# Reshaping a minibinder against FlaG, mutant by mutant

The surface this binder covers runs along a helix, across neighbouring loops and onto a set of strands, mixing charged side chains with nonpolar ones. It belongs to the flagellar biosynthesis protein FlaG from an unclassified Thermofilum, and the sequence used here may be just one domain.

Target sequence: MLAYIWIIGYQGTLTQQASAQQLQERIKIEAVGYSGTNLDVYIRNIGDIQVTIDAVYVINPDGSVNNYVSSLGATLTPGQMGTIQVSGVTLTAGNTYVVKVVTAKGTEATYTWTYRT

The binder has 89 residues and meets this surface with two helices.

Starting design: SEAEQRRQLMRLTEIAIRAIERDLRRDRRHLRDLRRRRRAARRSDRSHREILDAIIESTIEEIAELREQRATLQAFLEQLRAADAAENQ

Predicted complex (target, then binder):
Amino acid sequence: MLAYIWIIGYQGTLTQQASAQQLQERIKIEAVGYSGTNLDVYIRNIGDIQVTIDAVYVINPDGSVNNYVSSLGATLTPGQMGTIQVSGVTLTAGNTYVVKVVTAKGTEATYTWTYRT
Amino acid sequence: SEAEQRRQLMRLTEIAIRAIERDLRRDRRHLRDLRRRRRAARRSDRSHREILDAIIESTIEEIAELREQRATLQAFLEQLRAADAAENQ
């Protein structure tokens, strides 16, 4: 049955996405804010099941890790937004960074962000 | 059969619409919470106000996208229901 929907295009894509999403973790990085030493990462659970945030990484333009936090055990219920702070972060204005969030089950989300003053 | 396949597609489409409606309810609650935080934000903390404004704008865009998706599926469901009703008369 699903094969007929997906051949038809956009309507089938919407139906398949919505049906599959009920069982999957879905998280969104809403924004980041930098204080000169700390990066605040705003994360929302946009899905139907509870998630546990395990780690947040701040990644330099060259791909190396600027800093991170791990083993957080930070729980977000469906619809909830939380803030995870990564301390000891030194960023250079004009550079583009990637923030990566990882859940206990291994779901990842990334957020590409250029630091401007 | 074609009728059986159509009714199964109607059911799946109904499930998809319900999932979108759950997402919409969560986004509307989120937007209300964000606006409350925005009103309470200190005037002197420009960075915090700008972060909240960005999240509010993104949430409004998500709501608009979800409403469009729901409308598309609702129209599709109506077409399926009309075809099913015509065959059962």
């Amino acid at each position: 049955m699903l094969a007929y929907i997906w051949i038809i295009g956009y309507q089938g894509t919407l139906t398949q996405q919505a049906s599959a999403q009920q069982l999957q973790e879905r998280i969104k990085i809403e924004a980041v804010g930098y204080s000169g030493t700390n990066l605040d990462v705003y994360i929302r659970n946009i899905g139907d099941i509870q998630v546990t945030i395990d780690a947040v990484y701040v990644i330099n333009p060259d791909g190396s890790v600027n800093n991170y936090v791990s083993s957080l055990g930070a729980t977000l219920t469906p619809g909830q937004m939380g803030t995870i702070q990564v301390s000891g972060v030194t960023l250079t204005a004009g550079n583009t960074y990637v923030v990566k969030v990882v859940t206990a089950k291994g779901t990842e989300a990334t957020y590409t962000w250029t630091y401007r003053t | 059969s074609e009728a059986e396949q159509r009714r199964q597609l109607m059911r799946l489409t109904e499930i998809a619409i319900r999932a979108i409606e759950r997402d919409l309810r969560r986004d509307r609650r989120h937007l209300r919470d964000l606006r409350r935080r925005r009103r309470a934000a200190r005037r002197s903390d420009r960075s915090h106000r700008e972060i909240l404004d960005a999240i509010i704008e993104s949430t409004i865009e998500e709501i608009a996208e979800l409403r469009e998706q729901r409308a598309t599926l609702q129209a599709f469901l109506e077409q399926l229901r009309a075809a099913d009703a015509a065959e059962n008369q």

Every structure and outcome here is predicted by computation, and none is measured. Each mutant is made from, and compared with, the best design so far, called the working design. Replacements always refer to the binder.

## What does Ser58Met do?

The modelled interaction gets weaker. Ser58, on the binder's second helix, hydrogen-bonds to target Lys28, whereas methionine only grazes target Glu30. The binder moves, gaining contact with target Met81 but losing the salt bridge from its Asp23 to target Arg26. A small polar side chain probably suits this charged spot better, and serine stays.

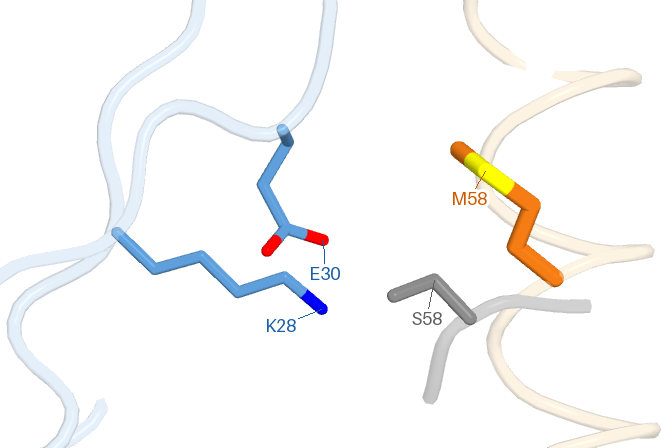
Ser58Met, with the old side chain in gray, the new one in orange, and target Lys28 and Glu30 in blue. Dashes in these pictures mark polar contacts in a single prediction; the text counts only contacts that most of the models share.

## How does Arg26Lys fare?

This mutant weakens the modelled interaction. On the first helix, binder Arg26 forms a salt bridge with target Asp48, hydrogen-bonds to the backbone of target Gly47 and rests against target Pro78. Lysine keeps the salt bridge but drops the Gly47 and Pro78 contacts, and the binder repositions. Charge alone seems unable to replace arginine's broad, hydrogen-bonding tip.

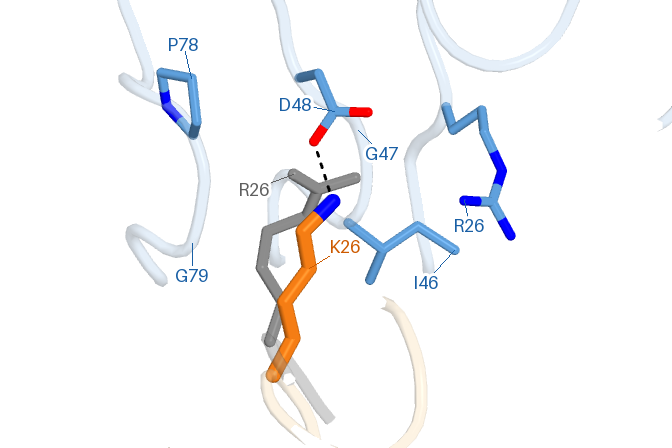
Arg26Lys beside target Arg26, Gly47, Asp48 and Pro78.

## What comes of Ala16Pro?

The modelled interaction is about as strong as before. Ala16, in the binder's first helix, touches target Thr15, and proline reaches target Leu14 as well. Nearby binder residues gain contacts with the target helix, but binder Gln69 and Thr72 let go of Leu14. Gains and losses may cancel, and alanine stays.

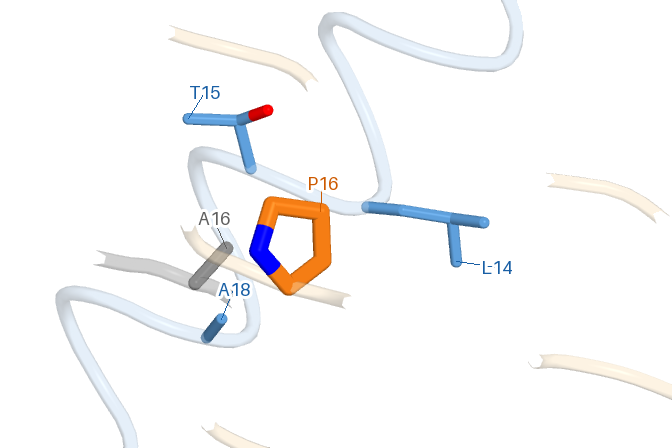
Ala16Pro with target Leu14, Thr15 and Ala18.

## What happens with Arg26Tyr?

The modelled interaction becomes far weaker. Tyrosine only brushes target Gly47, Asp48 and Pro78, the loop residues that arginine engages. The binder settles differently, and its His30 loses a hydrogen bond to target Glu30. Unlike lysine, tyrosine also gives up the salt bridge, which together with its bulk may explain the larger loss.

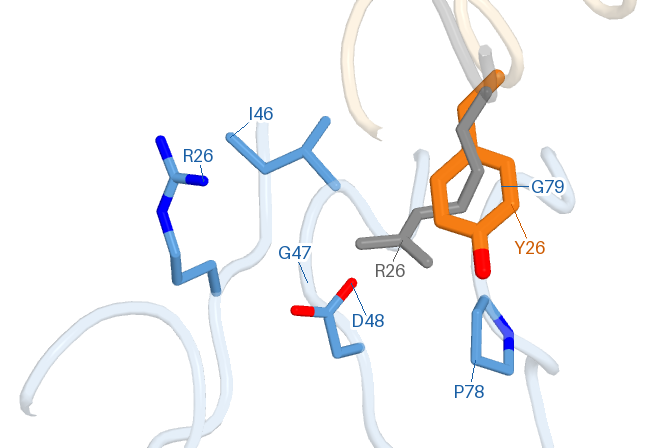
Arg26Tyr among target Ile46, Gly47, Asp48 and Pro78.

## What do His30Asn and Phe76Leu do together?

They make the modelled interaction much weaker. In the working design, first-helix His30 hydrogen-bonds to target Glu30 and Arg44 and lies against target Met81, while second-helix Phe76 meets target Gln11. The mutant cannot be placed reliably on the target, so there are no new contacts to read, and this pair alone cannot tell us which replacement is responsible.

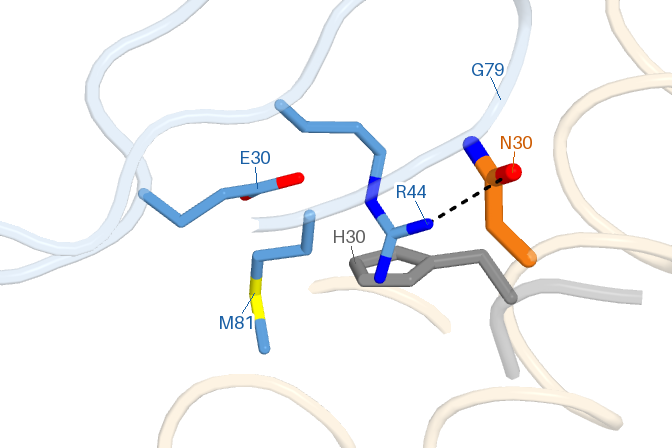
His30Asn with target Glu30, Arg44, Gly79 and Met81.

## Does Asp27Leu change the interaction?

Yes, the modelled interaction weakens. Asp27 on the binder's first helix forms a salt bridge with target Arg44, which leucine hardly reaches. The binder shifts, picking up some contacts but losing polar links to target Arg26 and Glu30. The likely cost is leaving Arg44 without this acidic partner, and aspartate stays.

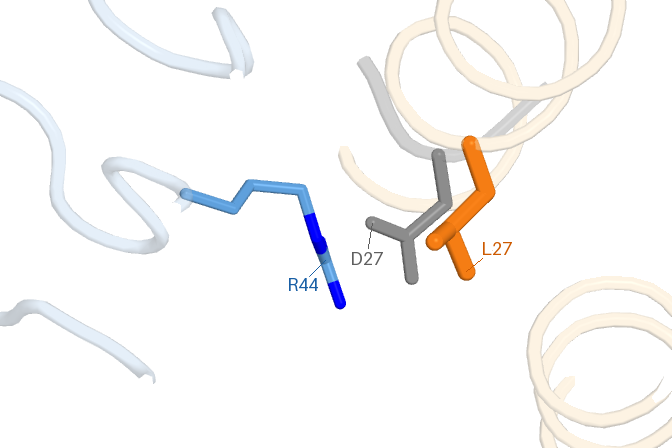
Asp27Leu next to target Arg44.

## What is the effect of Leu9Asn?

The modelled interaction holds roughly steady. Neither leucine nor asparagine makes a lasting target contact from this early position in the binder's first helix, which fits the outcome. The starting sequence is still the working design.

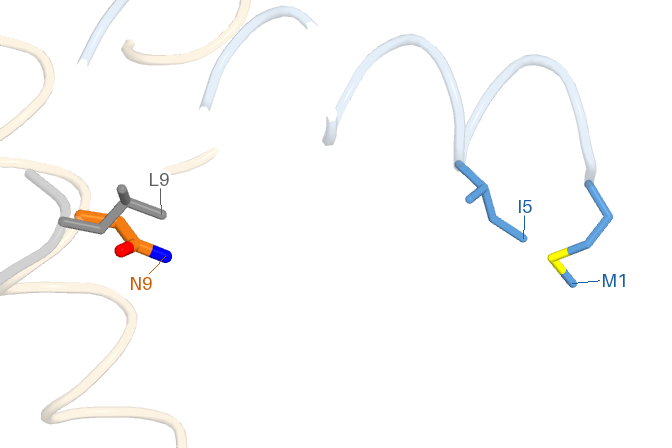
Leu9Asn shown with target Met1 and Ile5.

## How does Leu12Gln fare?

The modelled interaction gets stronger. Both side chains, on the binder's first helix, only skim target Thr15 and Ser19, so the contacts do not explain the gain. A polar amide may simply be more comfortable near those hydroxyl groups. Gln12 joins the working design.

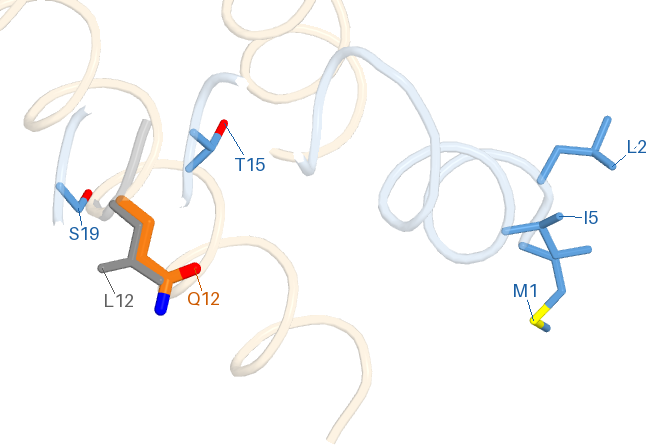
Leu12Gln with target residues including Thr15 and Ser19.

## What does His30Asn do alone?

It leaves the modelled interaction far weaker. Binder His30 hydrogen-bonds to target Glu30 and nestles against target Arg44 and Met81, while asparagine makes only glancing contact with target Arg44 and Gly79. Salt bridges to target Arg26, Lys28 and Arg44 also disappear. A ring here plausibly steadies the surrounding interface, and this replacement could be enough to account for the earlier result with Phe76Leu.

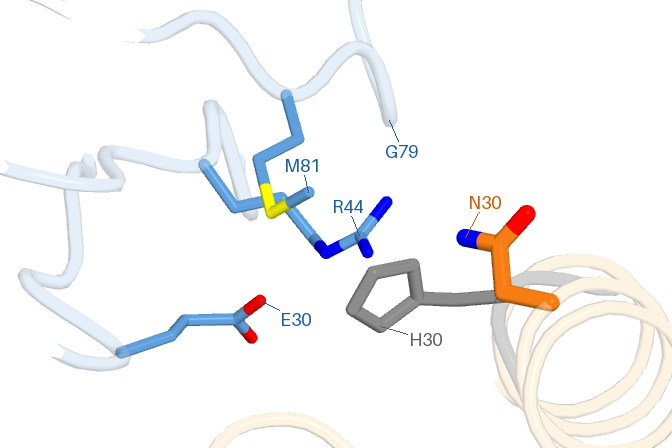
His30Asn facing target Glu30, Arg44, Gly79 and Met81.

## What comes of Arg37Met?

A weaker modelled interaction results. Arg37, farther along the binder's first helix, lightly touches target Met81, and methionine finds no consistent partner. Binder Arg26 also slips off target Pro78. These small changes explain the loss only in part, and the working design keeps arginine.

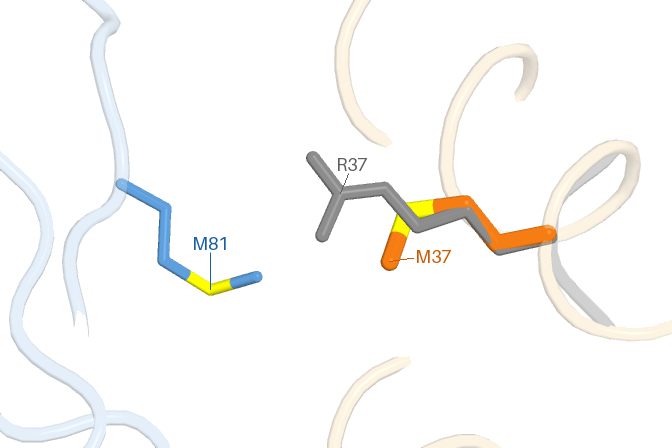
Arg37Met near target Met81.

## What happens with His30Lys?

The modelled interaction weakens sharply. Histidine's contacts with target Glu30, Arg44 and Met81 give way to a complex too uncertain to interpret. Lysine could in principle pair with Glu30, but it lacks a flat face and would bring positive charge close to Arg44, either of which might count against it.

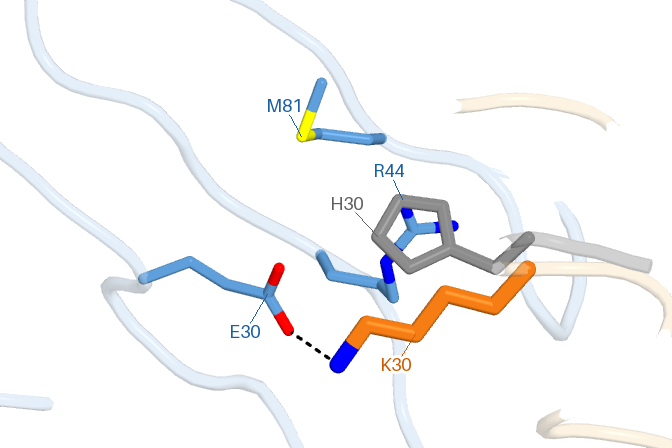
His30Lys with target Glu30, Arg44 and Met81.

## What does Asp23Arg do?

This charge reversal strengthens the modelled interaction. Asp23, on the binder's first helix, pairs with target Arg26 but sits close to the negative target Asp48. Arginine inverts that arrangement: it has like charge near target Arg26, but lies along Asp48, forms a salt bridge with it and hydrogen-bonds to target Gln21.

Binder Arg22 gives up its own bridge to Asp48, while binder Leu9 and Thr13 gain contacts on the target helix. Since either side chain faces some repulsion, arginine's longer reach may be what matters. Arg23 is carried forward.

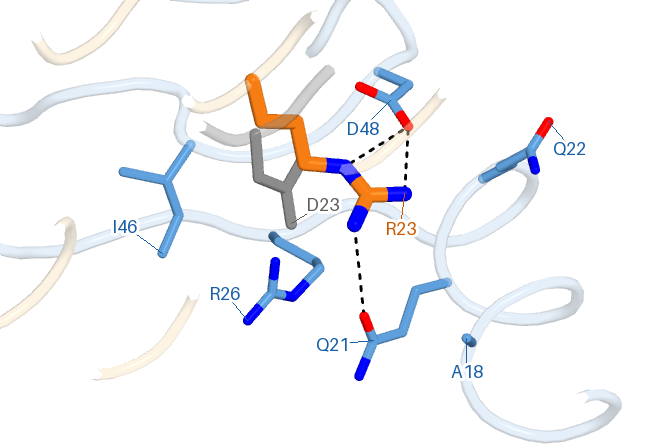
Asp23Arg among target Gln21, Gln22, Arg26 and Asp48.

## How do Arg22Thr and Glu62Leu fare?

The modelled interaction stays about level. Binder Arg22, on the first helix, now only grazes target Gln22, so threonine has little contact to lose. On the second helix, leucine keeps glutamate's contact with target Ile46 and adds target Lys28. Binder Arg26 gains loop contacts as binder Arg23 loses its bond to target Gln21, perhaps an even trade. Neither replacement is kept.

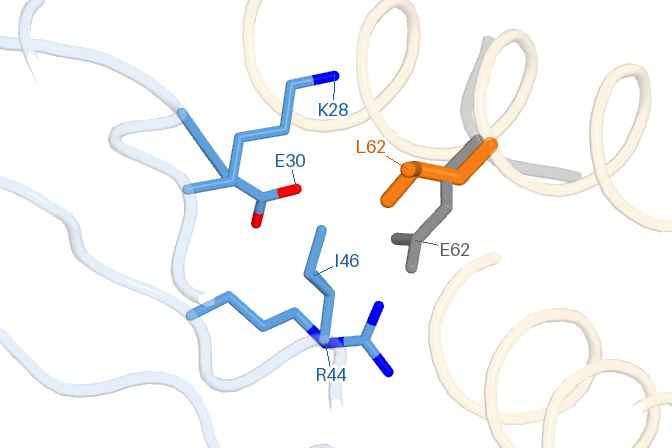
Glu62Leu with target Lys28, Glu30, Arg44 and Ile46.

## What follows from Ile55Tyr and Glu61Gln?

This mutant's modelled interaction is much weaker. Both positions lie on the binder's second helix. Tyrosine meets the same target residues as isoleucine (Glu30, Tyr42 and Met81), and glutamine, like glutamate, scarcely reaches target Lys28. Elsewhere, binder Ser58 loses a hydrogen bond to target Glu30, and binder Arg23 fits less closely against target Asp48. Crowding by the ring or lost charge near Lys28 could be responsible, but the two cannot be separated.

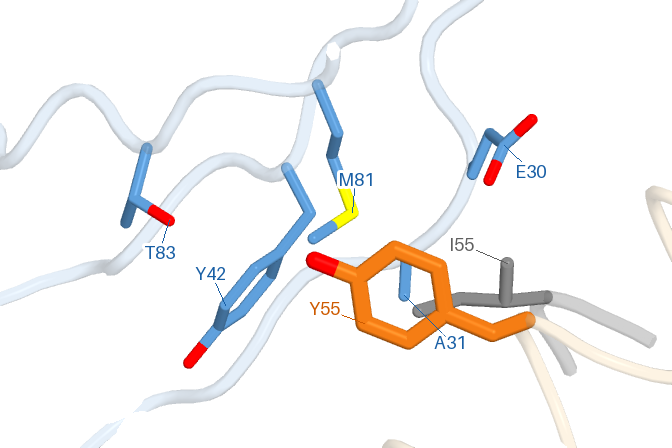
Ile55Tyr beside target Glu30, Tyr42 and Met81.

## What do Glu62Thr and Leu66Asn do together?

With these second-helix replacements, the modelled interaction grows stronger. Threonine preserves the contact with target Ile46 and adds a hydrogen bond to target Lys28, so its methyl and hydroxyl groups seem well matched to this mixed patch. Position 66 has no lasting target contact before or after. Binder Arg26 also gains a bond to the backbone of Ile46. Neither replacement can take sole credit, and both enter the working design.

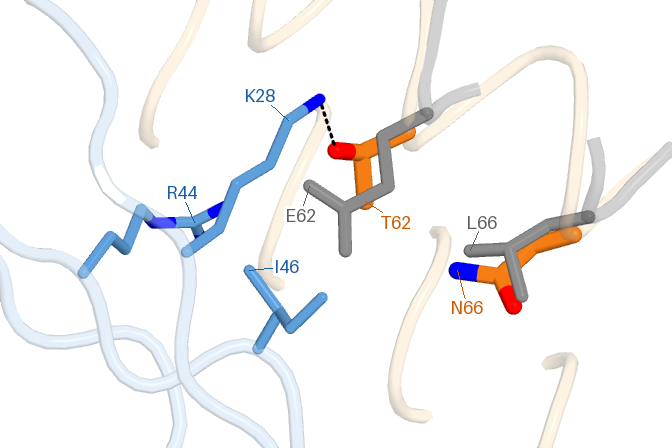
Glu62Thr and Leu66Asn with target Lys28, Arg44 and Ile46.

## What is the effect of Gln5Glu and Leu9Arg?

The modelled interaction is essentially unchanged. Near the start of the binder's first helix, position 5 has no regular target partner in either form. Binder Leu9 now leans on target Ile7 and Thr15, while arginine merely brushes target Ile8. Those leucine contacts appear dispensable, at least in this pairing, and the working design stays as it is.

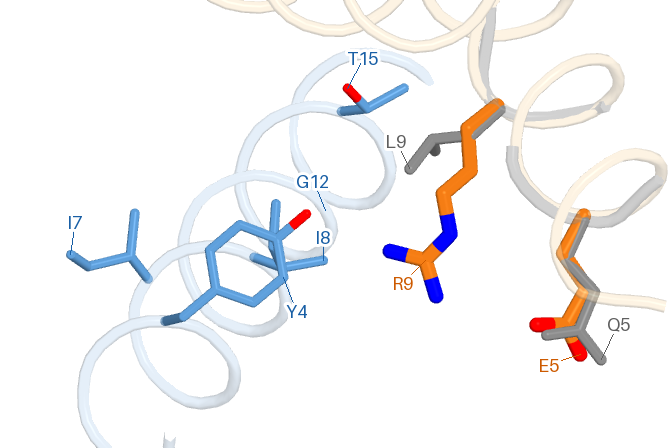
Leu9Arg and Gln5Glu with target Tyr4, Ile7, Ile8 and Thr15.

## What comes of Arg23Asp and Ile51Ala?

The modelled interaction gets far weaker. Back at binder position 23, aspartate holds none of arginine's contacts with target Gln21 and Asp48. On the second helix, alanine still touches target Tyr42, as isoleucine does. The binder moves and loses contacts with target Thr15 and Gln22. The earlier gain from Asp23Arg alone suggests that undoing it contributes, though the smaller side chain at 51 may add to the loss.

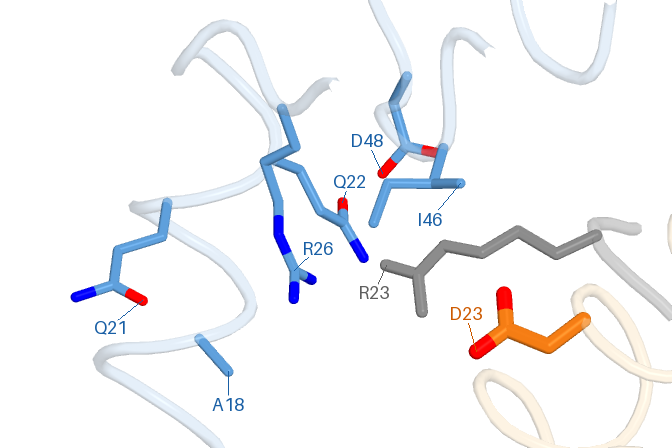
Arg23Asp among target Gln21, Gln22, Arg26 and Asp48.

## What happens with Arg26Ser and His30Tyr?

The strength of the modelled interaction hardly moves. Serine gives up arginine's contacts with target Ile46, Gly47, Pro78 and Gly79, but hydrogen-bonds to target Arg44, where arginine presents a like charge. Tyrosine retains histidine's fit against target Arg44 and Met81 and adds a hydrogen bond to target Glu30. That is consistent with a preference for a ring at binder position 30, although one replacement may be offsetting the other. Neither is adopted.

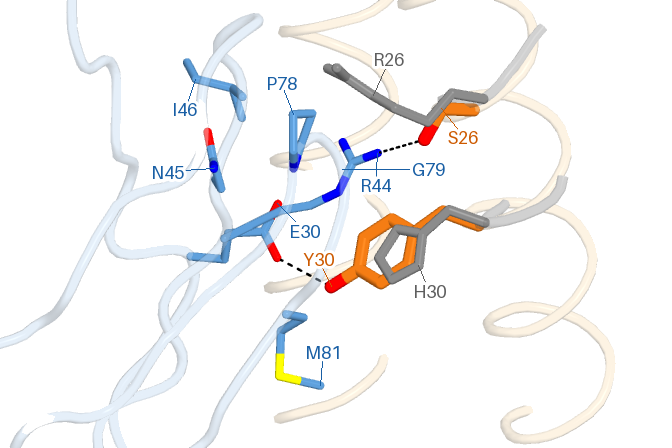
Arg26Ser and His30Tyr with target Glu30, Arg44, Ile46, Pro78 and Met81.

## How do Glu2Asp and Ile51Leu fare?

The modelled interaction remains much the same. At the tip of the binder's first helix, aspartate loses only glutamate's faint contact with target Tyr4. Leucine sits against target Tyr42 just as isoleucine does, suggesting that a similarly sized nonpolar side chain can do the same job. The pair is not carried forward.

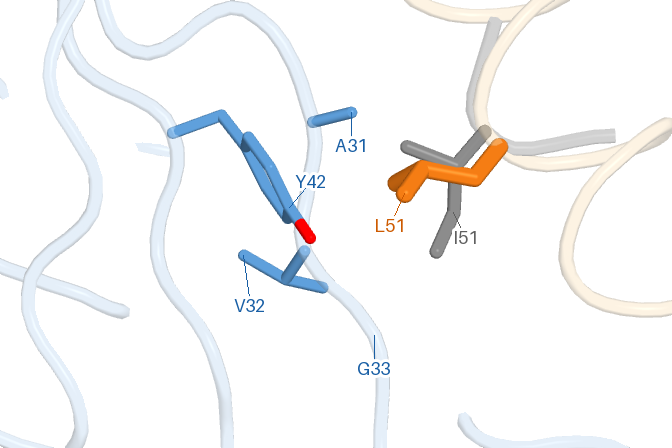
Ile51Leu beside target Ala31, Val32, Gly33 and Tyr42.

## The design with Leu12Gln, Asp23Arg, Glu62Thr and Leu66Asn

The best design overall carries these four replacements. Its modelled interaction is far stronger than that of the starting design, and its interface is predicted with confidence.

Final sequence: SEAEQRRQLMRQTEIAIRAIERRLRRDRRHLRDLRRRRRAARRSDRSHREILDAIIESTIETIAENREQRATLQAFLEQLRAADAAENQ

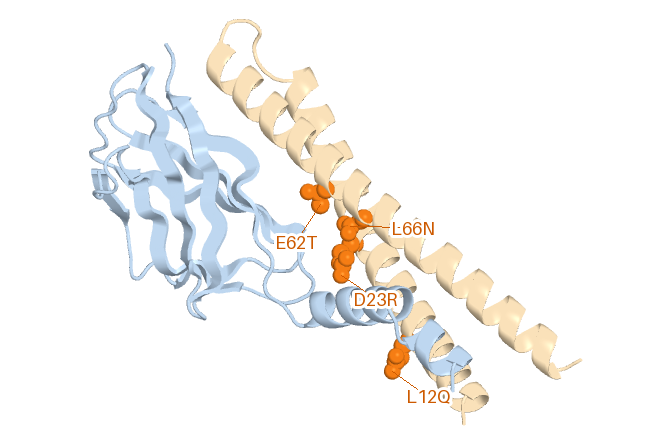
The whole final complex, with the target in pale blue, the binder in pale orange and the side chains that differ from the start as orange spheres.

## What does this target want from a binder?

On the binder's first helix, the predictions favor arginine at 23 to reach target Gln21 and Asp48, and aspartate at 27 to pair with target Arg44. Position 30 appears to need a ring that can hydrogen-bond and lie against target Arg44 and Met81, with asparagine and lysine both very costly. Arginine at 26 holds the target's loop backbone and outperforms lysine or tyrosine, though serine is tolerated alongside binder Tyr30. Glutamine at 12 and arginine at 37 are also favored, for less clear reasons.

On the second helix, the predictions favor isoleucine or leucine at 51 and isoleucine at 55, covering the patch around target Tyr42 and Met81. Small hydroxyl-bearing side chains appear to suit target Lys28: serine at 58, and threonine at 62, tested only with asparagine at 66.

The models argue against swapping the polar contacts at binder positions 27 and 58 for greasy side chains, and against the pairs Ile55Tyr with Glu61Gln and Arg23Asp with Ile51Ala. Binder positions 2, 5 and 9 tolerate the replacements tried, so the predicted demands fall mainly where the binder meets the target's strands and loops.